Side-chain requirements for a nanobody against a DUF192 protein

The site considered here, on a DUF192 domain-containing protein from Pseudomonadota, poses a problem of mixed chemistry. A helix and several loops present charged and amide side chains among aromatic and aliphatic ones, so a binder has to cover nonpolar surface while leaving polar groups either paired or in water. All structures, and all gains and losses in binding, come from computation and not from experiment.

Target sequence: MHFDQINKYQLGFKLTLVTAALGLAACVSNAAGPGQSELATLDVRVGEHHVKAELANTDLSRQIGLMNRKELGKNSGMLFVFNRSETQCMWMKNTLIDLDVAFADPSGRILNIEQMKAGTADIHCSSGNAKLALEMNRNWFSKHGVVAGERLHVPEQAMDTQE

Starting nanobody: DVQLVESGGGLVQPGGSLRLSCAASESIFRGSSMAWYRQGPGEQRELVAVITSDGDTGYADSVKGRFTISRDNAKNMVYLLMSNLRPEDTAVYYCNRMMGYPWGQGTQVTVSS

The predicted pose of the binder on its target:
């Protein structure tokens, strides 16, 4: 089936969920609108720290991101997986909370970290060819000593997009 | 397939202006933030401008004050008015929805004396 009319929702979140897997075996509807409900999560290791990241691996989920979220848990975030490794750019229009973003190459090596102010239209881009972006609450990376050159450890199955 | 068609590029002298157009299928365009990107010779593709379905805009620092993005929701069209063009604006220009894939063929802009 194809995606011309309404996105085919499917169980197709193939993921290693730890706790929420049973609670969200329900259908996934098209998340068009002012935001999106929580996506399936995965564990991402950054240095010695673990984060619970919602996985944005479709065109629609990447476009919506964390728009209209009023809060994000201390060690919760969103991992963007892009179709191609290239310069990636983000902005914070319609995003209500301050975020920082780590852009990473296909190996998970962090290229650069950008601070992004809620509600602004400034554009923030990777300094090189990024396959991944991890968004966390403002100052999460600095508070945990995470800098460019460190590695995001993402399960191999999560590295492909679902397009 | 989904179609994105960029047009309006050309050869222009420094300080000149061009207006790019992008025709997008309704499935790409409706409700989406639309954007212009560019890729210069030997460079990575970079985001240039973005416009939400409601008309809010954002620009890369390198083009602020010189480029204007606009959209016509009735025609599924996105435009980029480029003024005061510089040699470093030389690139293939692409439109897409924000973070979208795949890409159209783009339209070449060359700024040269």

Residues are numbered sequentially along each chain, not by an antibody scheme. In the starting binder's CDR3, Arg97 forms a salt bridge with target Asp59, Met98 lies against target Met90, Met99 against target Arg62 and Phe82, and Tyr101 against target Asn83 and Arg84. In CDR2, Val50 and Thr52 meet target Trp91, and Asp56 meets target Lys93. Framework Leu47 rests on target Cys89 and Ile123, and framework Gln44 hydrogen-bonds to target Asn129. Each design changes the current lead, the best binder so far, which is initially this one.

1. The first design combines R97N and M99W and scores far below the start. Neither new residue can be placed reliably, so any explanation is an inference. Neutral asparagine cannot keep the salt bridge to target Asp59, and tryptophan may be too bulky beside target Arg62 and Phe82. Both changes are dropped.

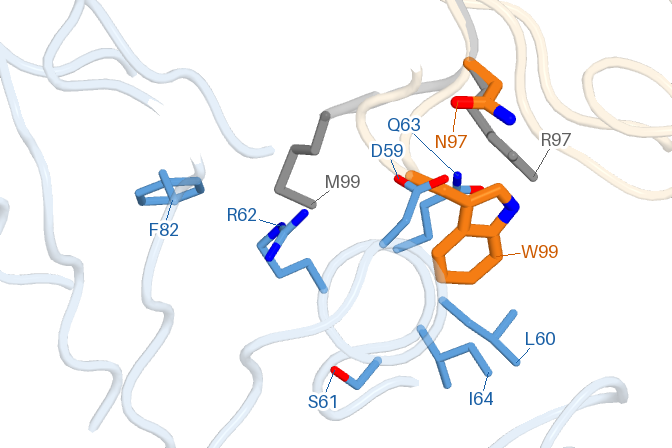
R97N and M99W near target Asp59, Arg62 and Phe82, with the variant laid onto the earlier pose, old side chains in gray, new ones in orange and target residues in blue. The close-ups each come from a single predicted structure, whose polar contacts are dashed; the description keeps to bonds found in a majority of the models.

2. With R97K and M99F, predicted affinity rises, and this design becomes the current lead. Binder Lys97 preserves the salt bridge to target Asp59, though it gives up arginine's contact with target Gln63. Binder Phe99 meets target Arg62 and Phe82 as methionine did, and an aromatic ring plausibly suits both neighbours. Binder Tyr101 loses contact with target Asn83. Neither change can be credited separately.

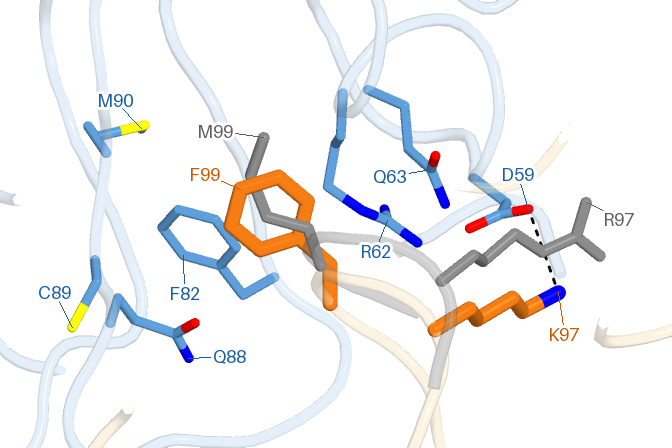
R97K and M99F with target Asp59, Arg62, Gln63 and Phe82.

3. A design carrying V50I and M98W scores above the current lead and replaces it. Binder Met98 offered a backbone hydrogen bond to target Gln63. Trp98 keeps that bond, lies against target Gln63 and Trp91, and hydrogen-bonds to the backbone of target Cys89. An indole, with its broad face and NH donor, seems well matched to such mixed surroundings. Binder Ile50 contacts target Trp91 as valine did and may also contribute. The pose shifts, and binder Phe99 now reaches target Met90.

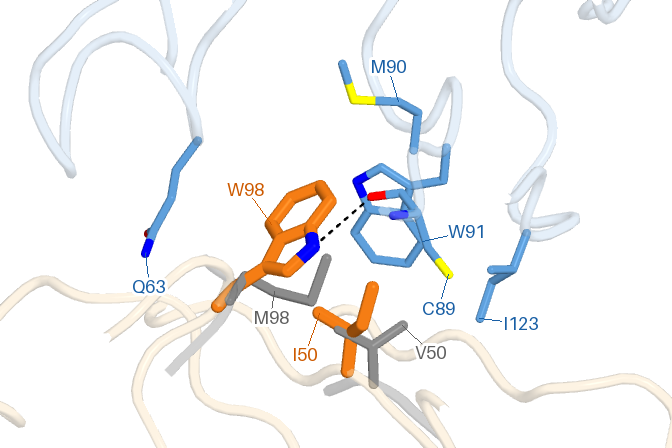
V50I and M98W with target Gln63, Cys89, Met90 and Trp91.

4. The single change S32Y, in CDR1, raises predicted affinity and is carried forward. Serine only grazed target Gln63, whereas tyrosine spreads across Asp59, Leu60 and Gln63 of the target helix. The gain probably comes from covering surface that serine is too short to reach, although the binder also resettles and its Tyr101 regains target Asn83.

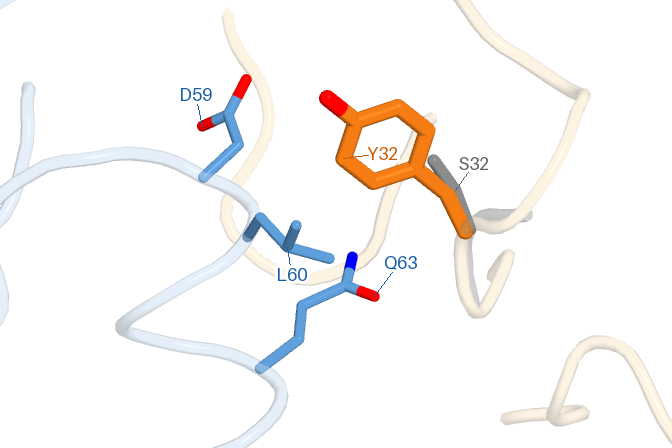
S32Y with target Asp59, Leu60 and Gln63, the old binder laid onto the new pose.

5. F99M restores the starting methionine and scores about level with the current lead, which is retained. Methionine keeps the contacts with target Arg62, Gln63 and Phe82 but not with Met90. Hydrogen bonds from binder Trp98 to target Cys89 and from binder Tyr101 to target Arg84 also disappear, without evident cost. Position 99 apparently accepts a flexible hydrophobic chain as readily as a phenyl ring.

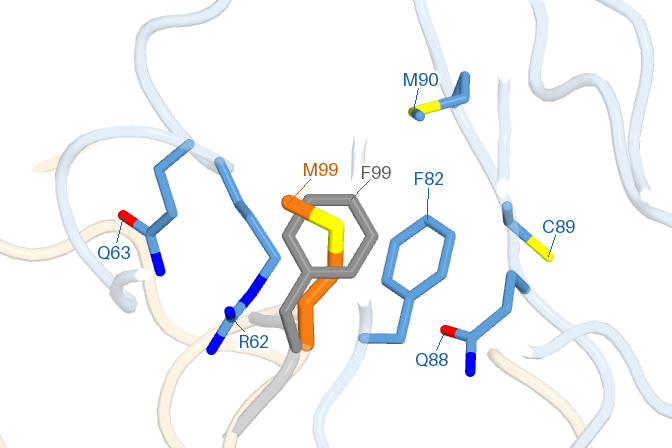
F99M with target Arg62, Gln63, Phe82 and Met90.

6. After R30Q, in CDR1, predicted affinity is essentially unchanged, and the change is not kept. Neither side chain makes lasting contact with the target, which probably explains the indifference. The hydrogen bond from binder Tyr101 to target Arg84 is again lost without penalty.

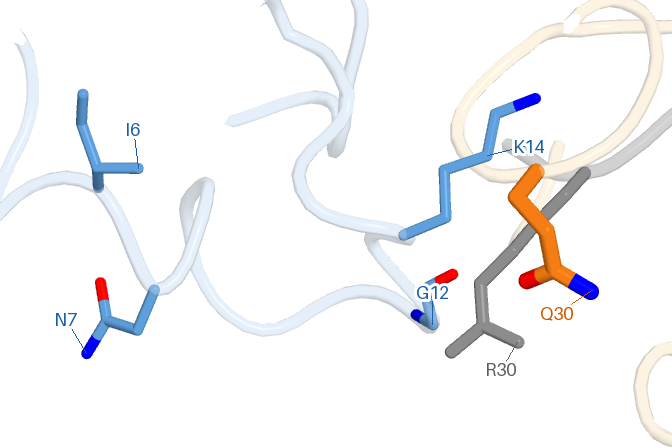
R30Q with target Ile6, Asn7, Gly12 and Lys14.

7. When W98G accompanies F99M, predicted affinity falls steeply and the design is discarded. No dependable binding geometry emerges. Because F99M alone is neutral in design 5, the likely cause is W98G, which removes the indole lying against target Gln63, Met90 and Trp91 and may also make CDR3 more flexible.

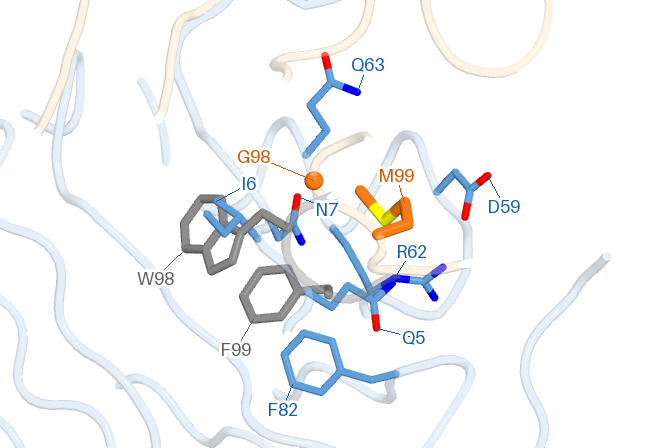
W98G and F99M with target Asp59, Arg62, Gln63 and Phe82.

8. Y32S with W98F scores far below the current lead. Binder Ser32 abandons target Asp59 and Leu60 and merely brushes Gln63, undoing design 4. Binder Phe98 keeps the backbone bond to target Gln63 but loses tryptophan's side-chain contacts, and its ring has no donor for target Cys89. Both losses probably matter, and new hydrogen bonds from binder Gln44 to target Thr87 and Asn129 do not make up for them.

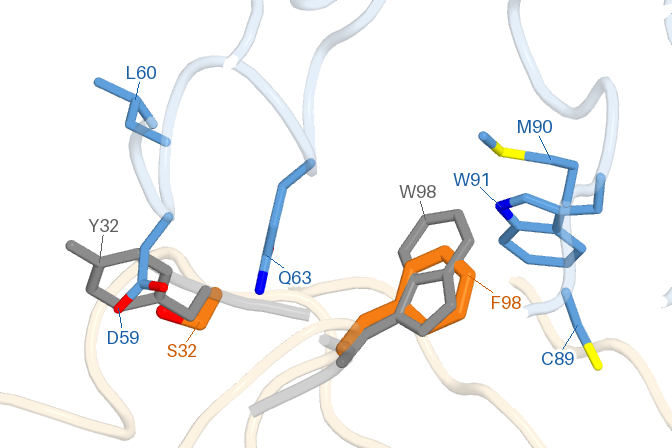
Y32S and W98F with target Asp59, Leu60, Gln63, Cys89 and Trp91.

9. The pair R30V and K97R leaves predicted affinity about where it was, and the current lead stands. Binder position 30 still has no stable partner. Binder Arg97 pairs with target Asp59, as lysine does, and adds a salt bridge to target Glu163 that brings no apparent benefit. Either positive side chain seems to serve. Taken with design 5, this leaves the source of the gain in design 2 unclear.

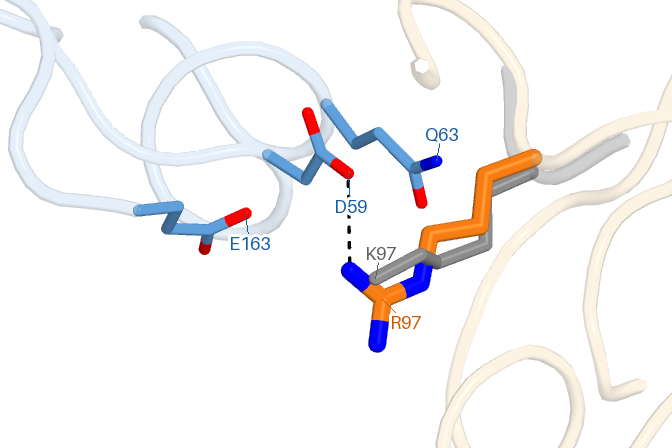
K97R with target Asp59, Gln63 and Glu163.

10. Two CDR2 changes, I50T and Y59L, lower predicted affinity and are set aside. Binder Thr50 still contacts target Trp91, and binder position 59 only skims target Ile123 before and after. The smaller, more polar threonine may be a poorer partner for the target's indole, and binder Phe99 also loses target Met90, but the effects of the two changes cannot be separated.

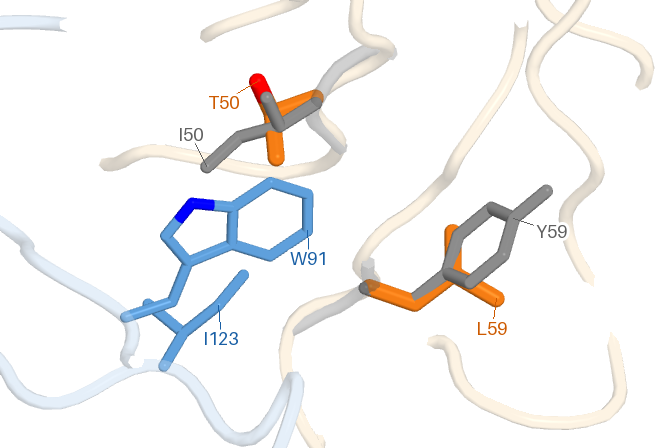
I50T and Y59L with target Trp91 and Ile123.

11. Introducing T57I and F99R puts the design far below the current lead. Binder position 57 remains marginal to target Trp91 and Ala121. Binder Arg99 stays against target Phe82 and Met90 and hydrogen-bonds to the backbones of target Arg62 and Cys89, while binder Trp98 loses its own bond to that cysteine. Position 99 is the likelier cause, since the new bonds may not repay the cost of moving a charge from water to nonpolar surroundings.

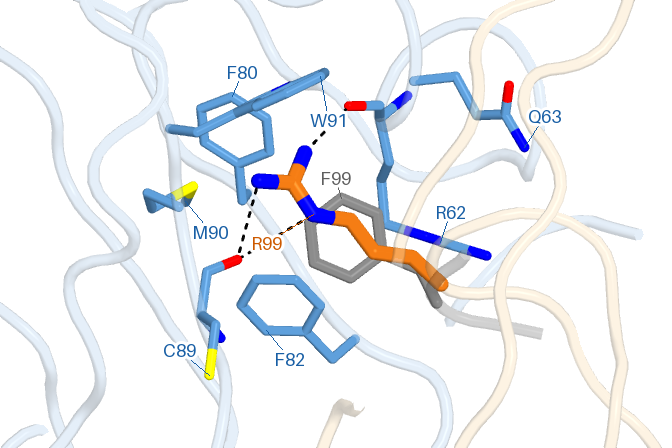
F99R with target Arg62, Phe82, Cys89 and Met90.

12. With W98F and Y101R, predicted affinity falls. Binder Phe98 holds on to target Gln63 but loses Met90, Trp91 and the bond to Cys89, and binder Phe99 also parts from target Met90. Binder Arg101 keeps target Asn83 but exchanges target Arg84 for Glu163, perhaps because like charges repel. As in design 8, phenylalanine appears an incomplete substitute for tryptophan, although a second change again shares the blame.

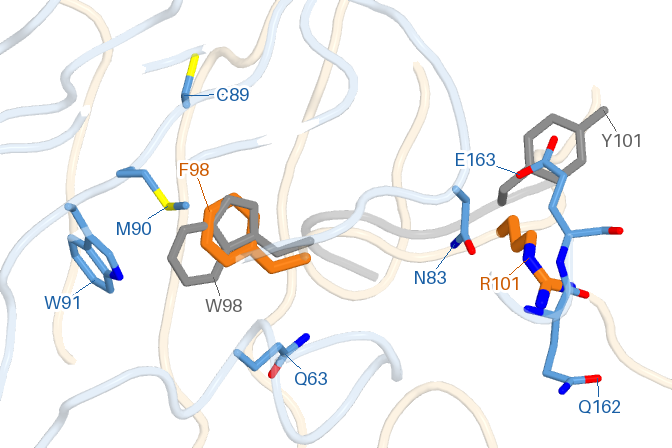
W98F and Y101R with target Gln63, Asn83, Trp91 and Glu163.

13. G31I and G58M replace two glycines, and the result scores far below the current lead. Binder position 31 hardly meets target Leu60 in either form, while binder Met58 gains real contact with target Trp91, Ala121 and Ile123. However, the pose moves, binder Lys64 loses a salt bridge to target Asp122, and binder Trp98 and Phe99 both leave target Met90. The added bulk may push the binder off better contacts, or the loops may depend on glycine's backbone freedom.

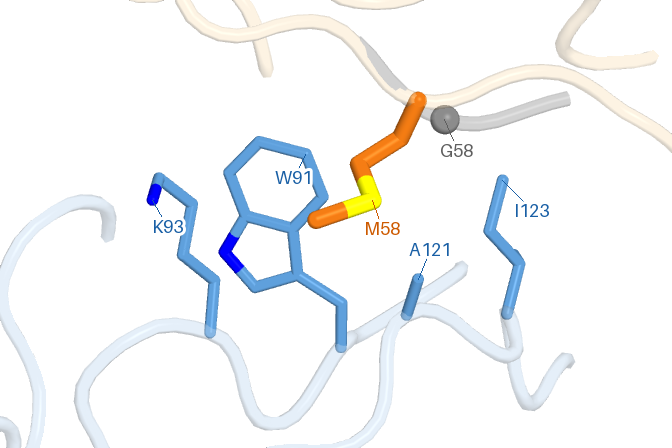
G58M with target Trp91, Lys93, Ala121 and Ile123.

14. F99V together with Y101W brings a large fall in predicted affinity. Binder Val99 retains target Phe82 but appears too short to reach Arg62, Gln63 and Met90. Binder Trp101 rests on target Arg84 without tyrosine's hydrogen bond or its contact with target Asn83, and binder Trp98 loses its bond to target Cys89. The thinner contact along CDR3 probably accounts for the fall, and neither change is kept.

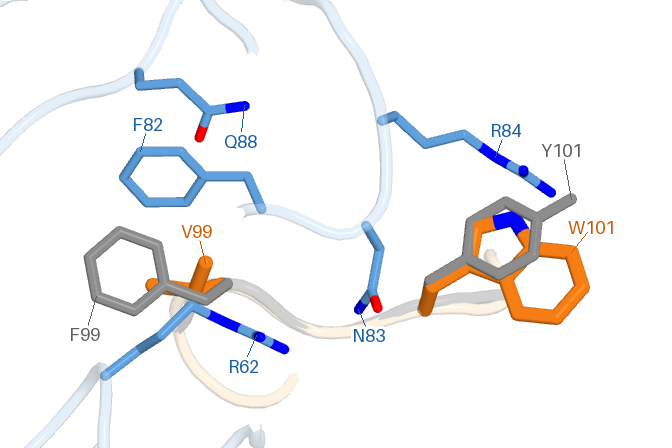
F99V and Y101W with target Arg62, Phe82, Asn83 and Arg84, the old binder laid onto the new pose.

15. The CDR2 changes T52S and S53P score above the current lead and are adopted. Binder Ser52 contacts target Trp91 as threonine did, binder Pro53 gives up a faint contact with target Lys8, and binder Tyr101 loses its hydrogen bond to target Arg84. These contacts do not explain the gain. Proline may stiffen the loop in a useful shape, but that is conjecture.

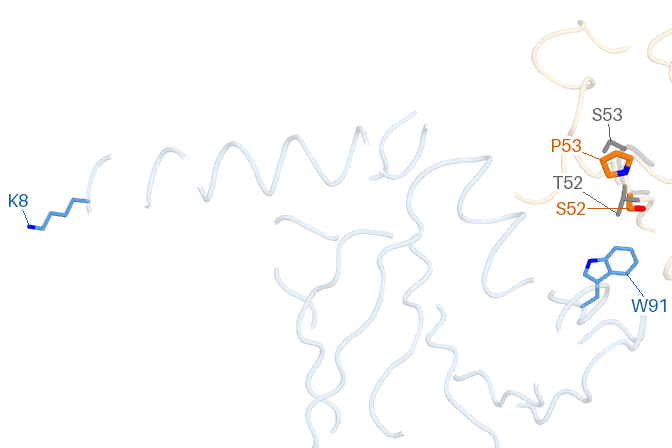
T52S and S53P with target Lys8 and Trp91.

Design 15 is the best overall. It carries S32Y, V50I, T52S, S53P, R97K, M98W and M99F, its predicted affinity is far above that of the start, and its interface is modelled with confidence.

Final sequence: DVQLVESGGGLVQPGGSLRLSCAASESIFRGYSMAWYRQGPGEQRELVAIISPDGDTGYADSVKGRFTISRDNAKNMVYLLMSNLRPEDTAVYYCNKWFGYPWGQGTQVTVSS

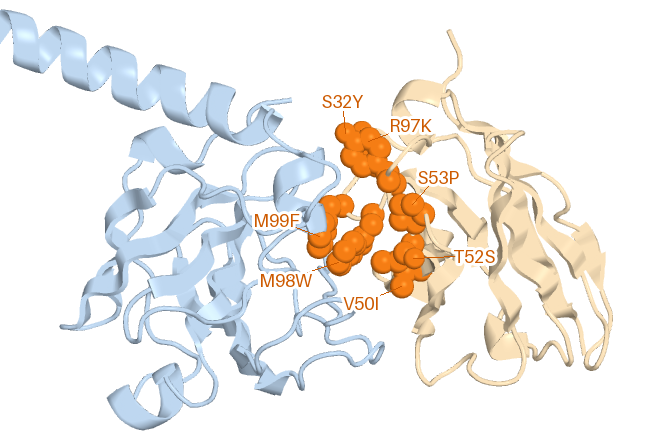
The whole final complex, with the target in pale blue, the binder in pale orange and side chains that differ from the start as orange spheres.

The predictions favor a binder centred on CDR3. Position 98 is best as tryptophan, which covers target Gln63, Met90 and Trp91 while bonding to the backbone of Cys89. Position 99 suits phenylalanine or methionine against target Arg62 and Phe82, and position 97 suits lysine or arginine opposite target Asp59. Binder Tyr101 lies on target Asn83 and Arg84, though its hydrogen bond appears dispensable. Outside CDR3, tyrosine at 32, covering the target helix, is the one gain traced to a single change. Isoleucine at 50 and serine at 52, both against target Trp91, and proline at 53 are favored on the evidence of paired changes, while position 30 is tolerant.

The predictions disfavor shrinking binder residue 32 or 98. With less certainty, because each was tried alongside another change, they also argue against losing the charge at 97, placing arginine, valine or tryptophan at 99, replacing tyrosine at 101, making position 50 polar, and adding bulk at glycines 31 and 58, where a new contact can come at the expense of established ones.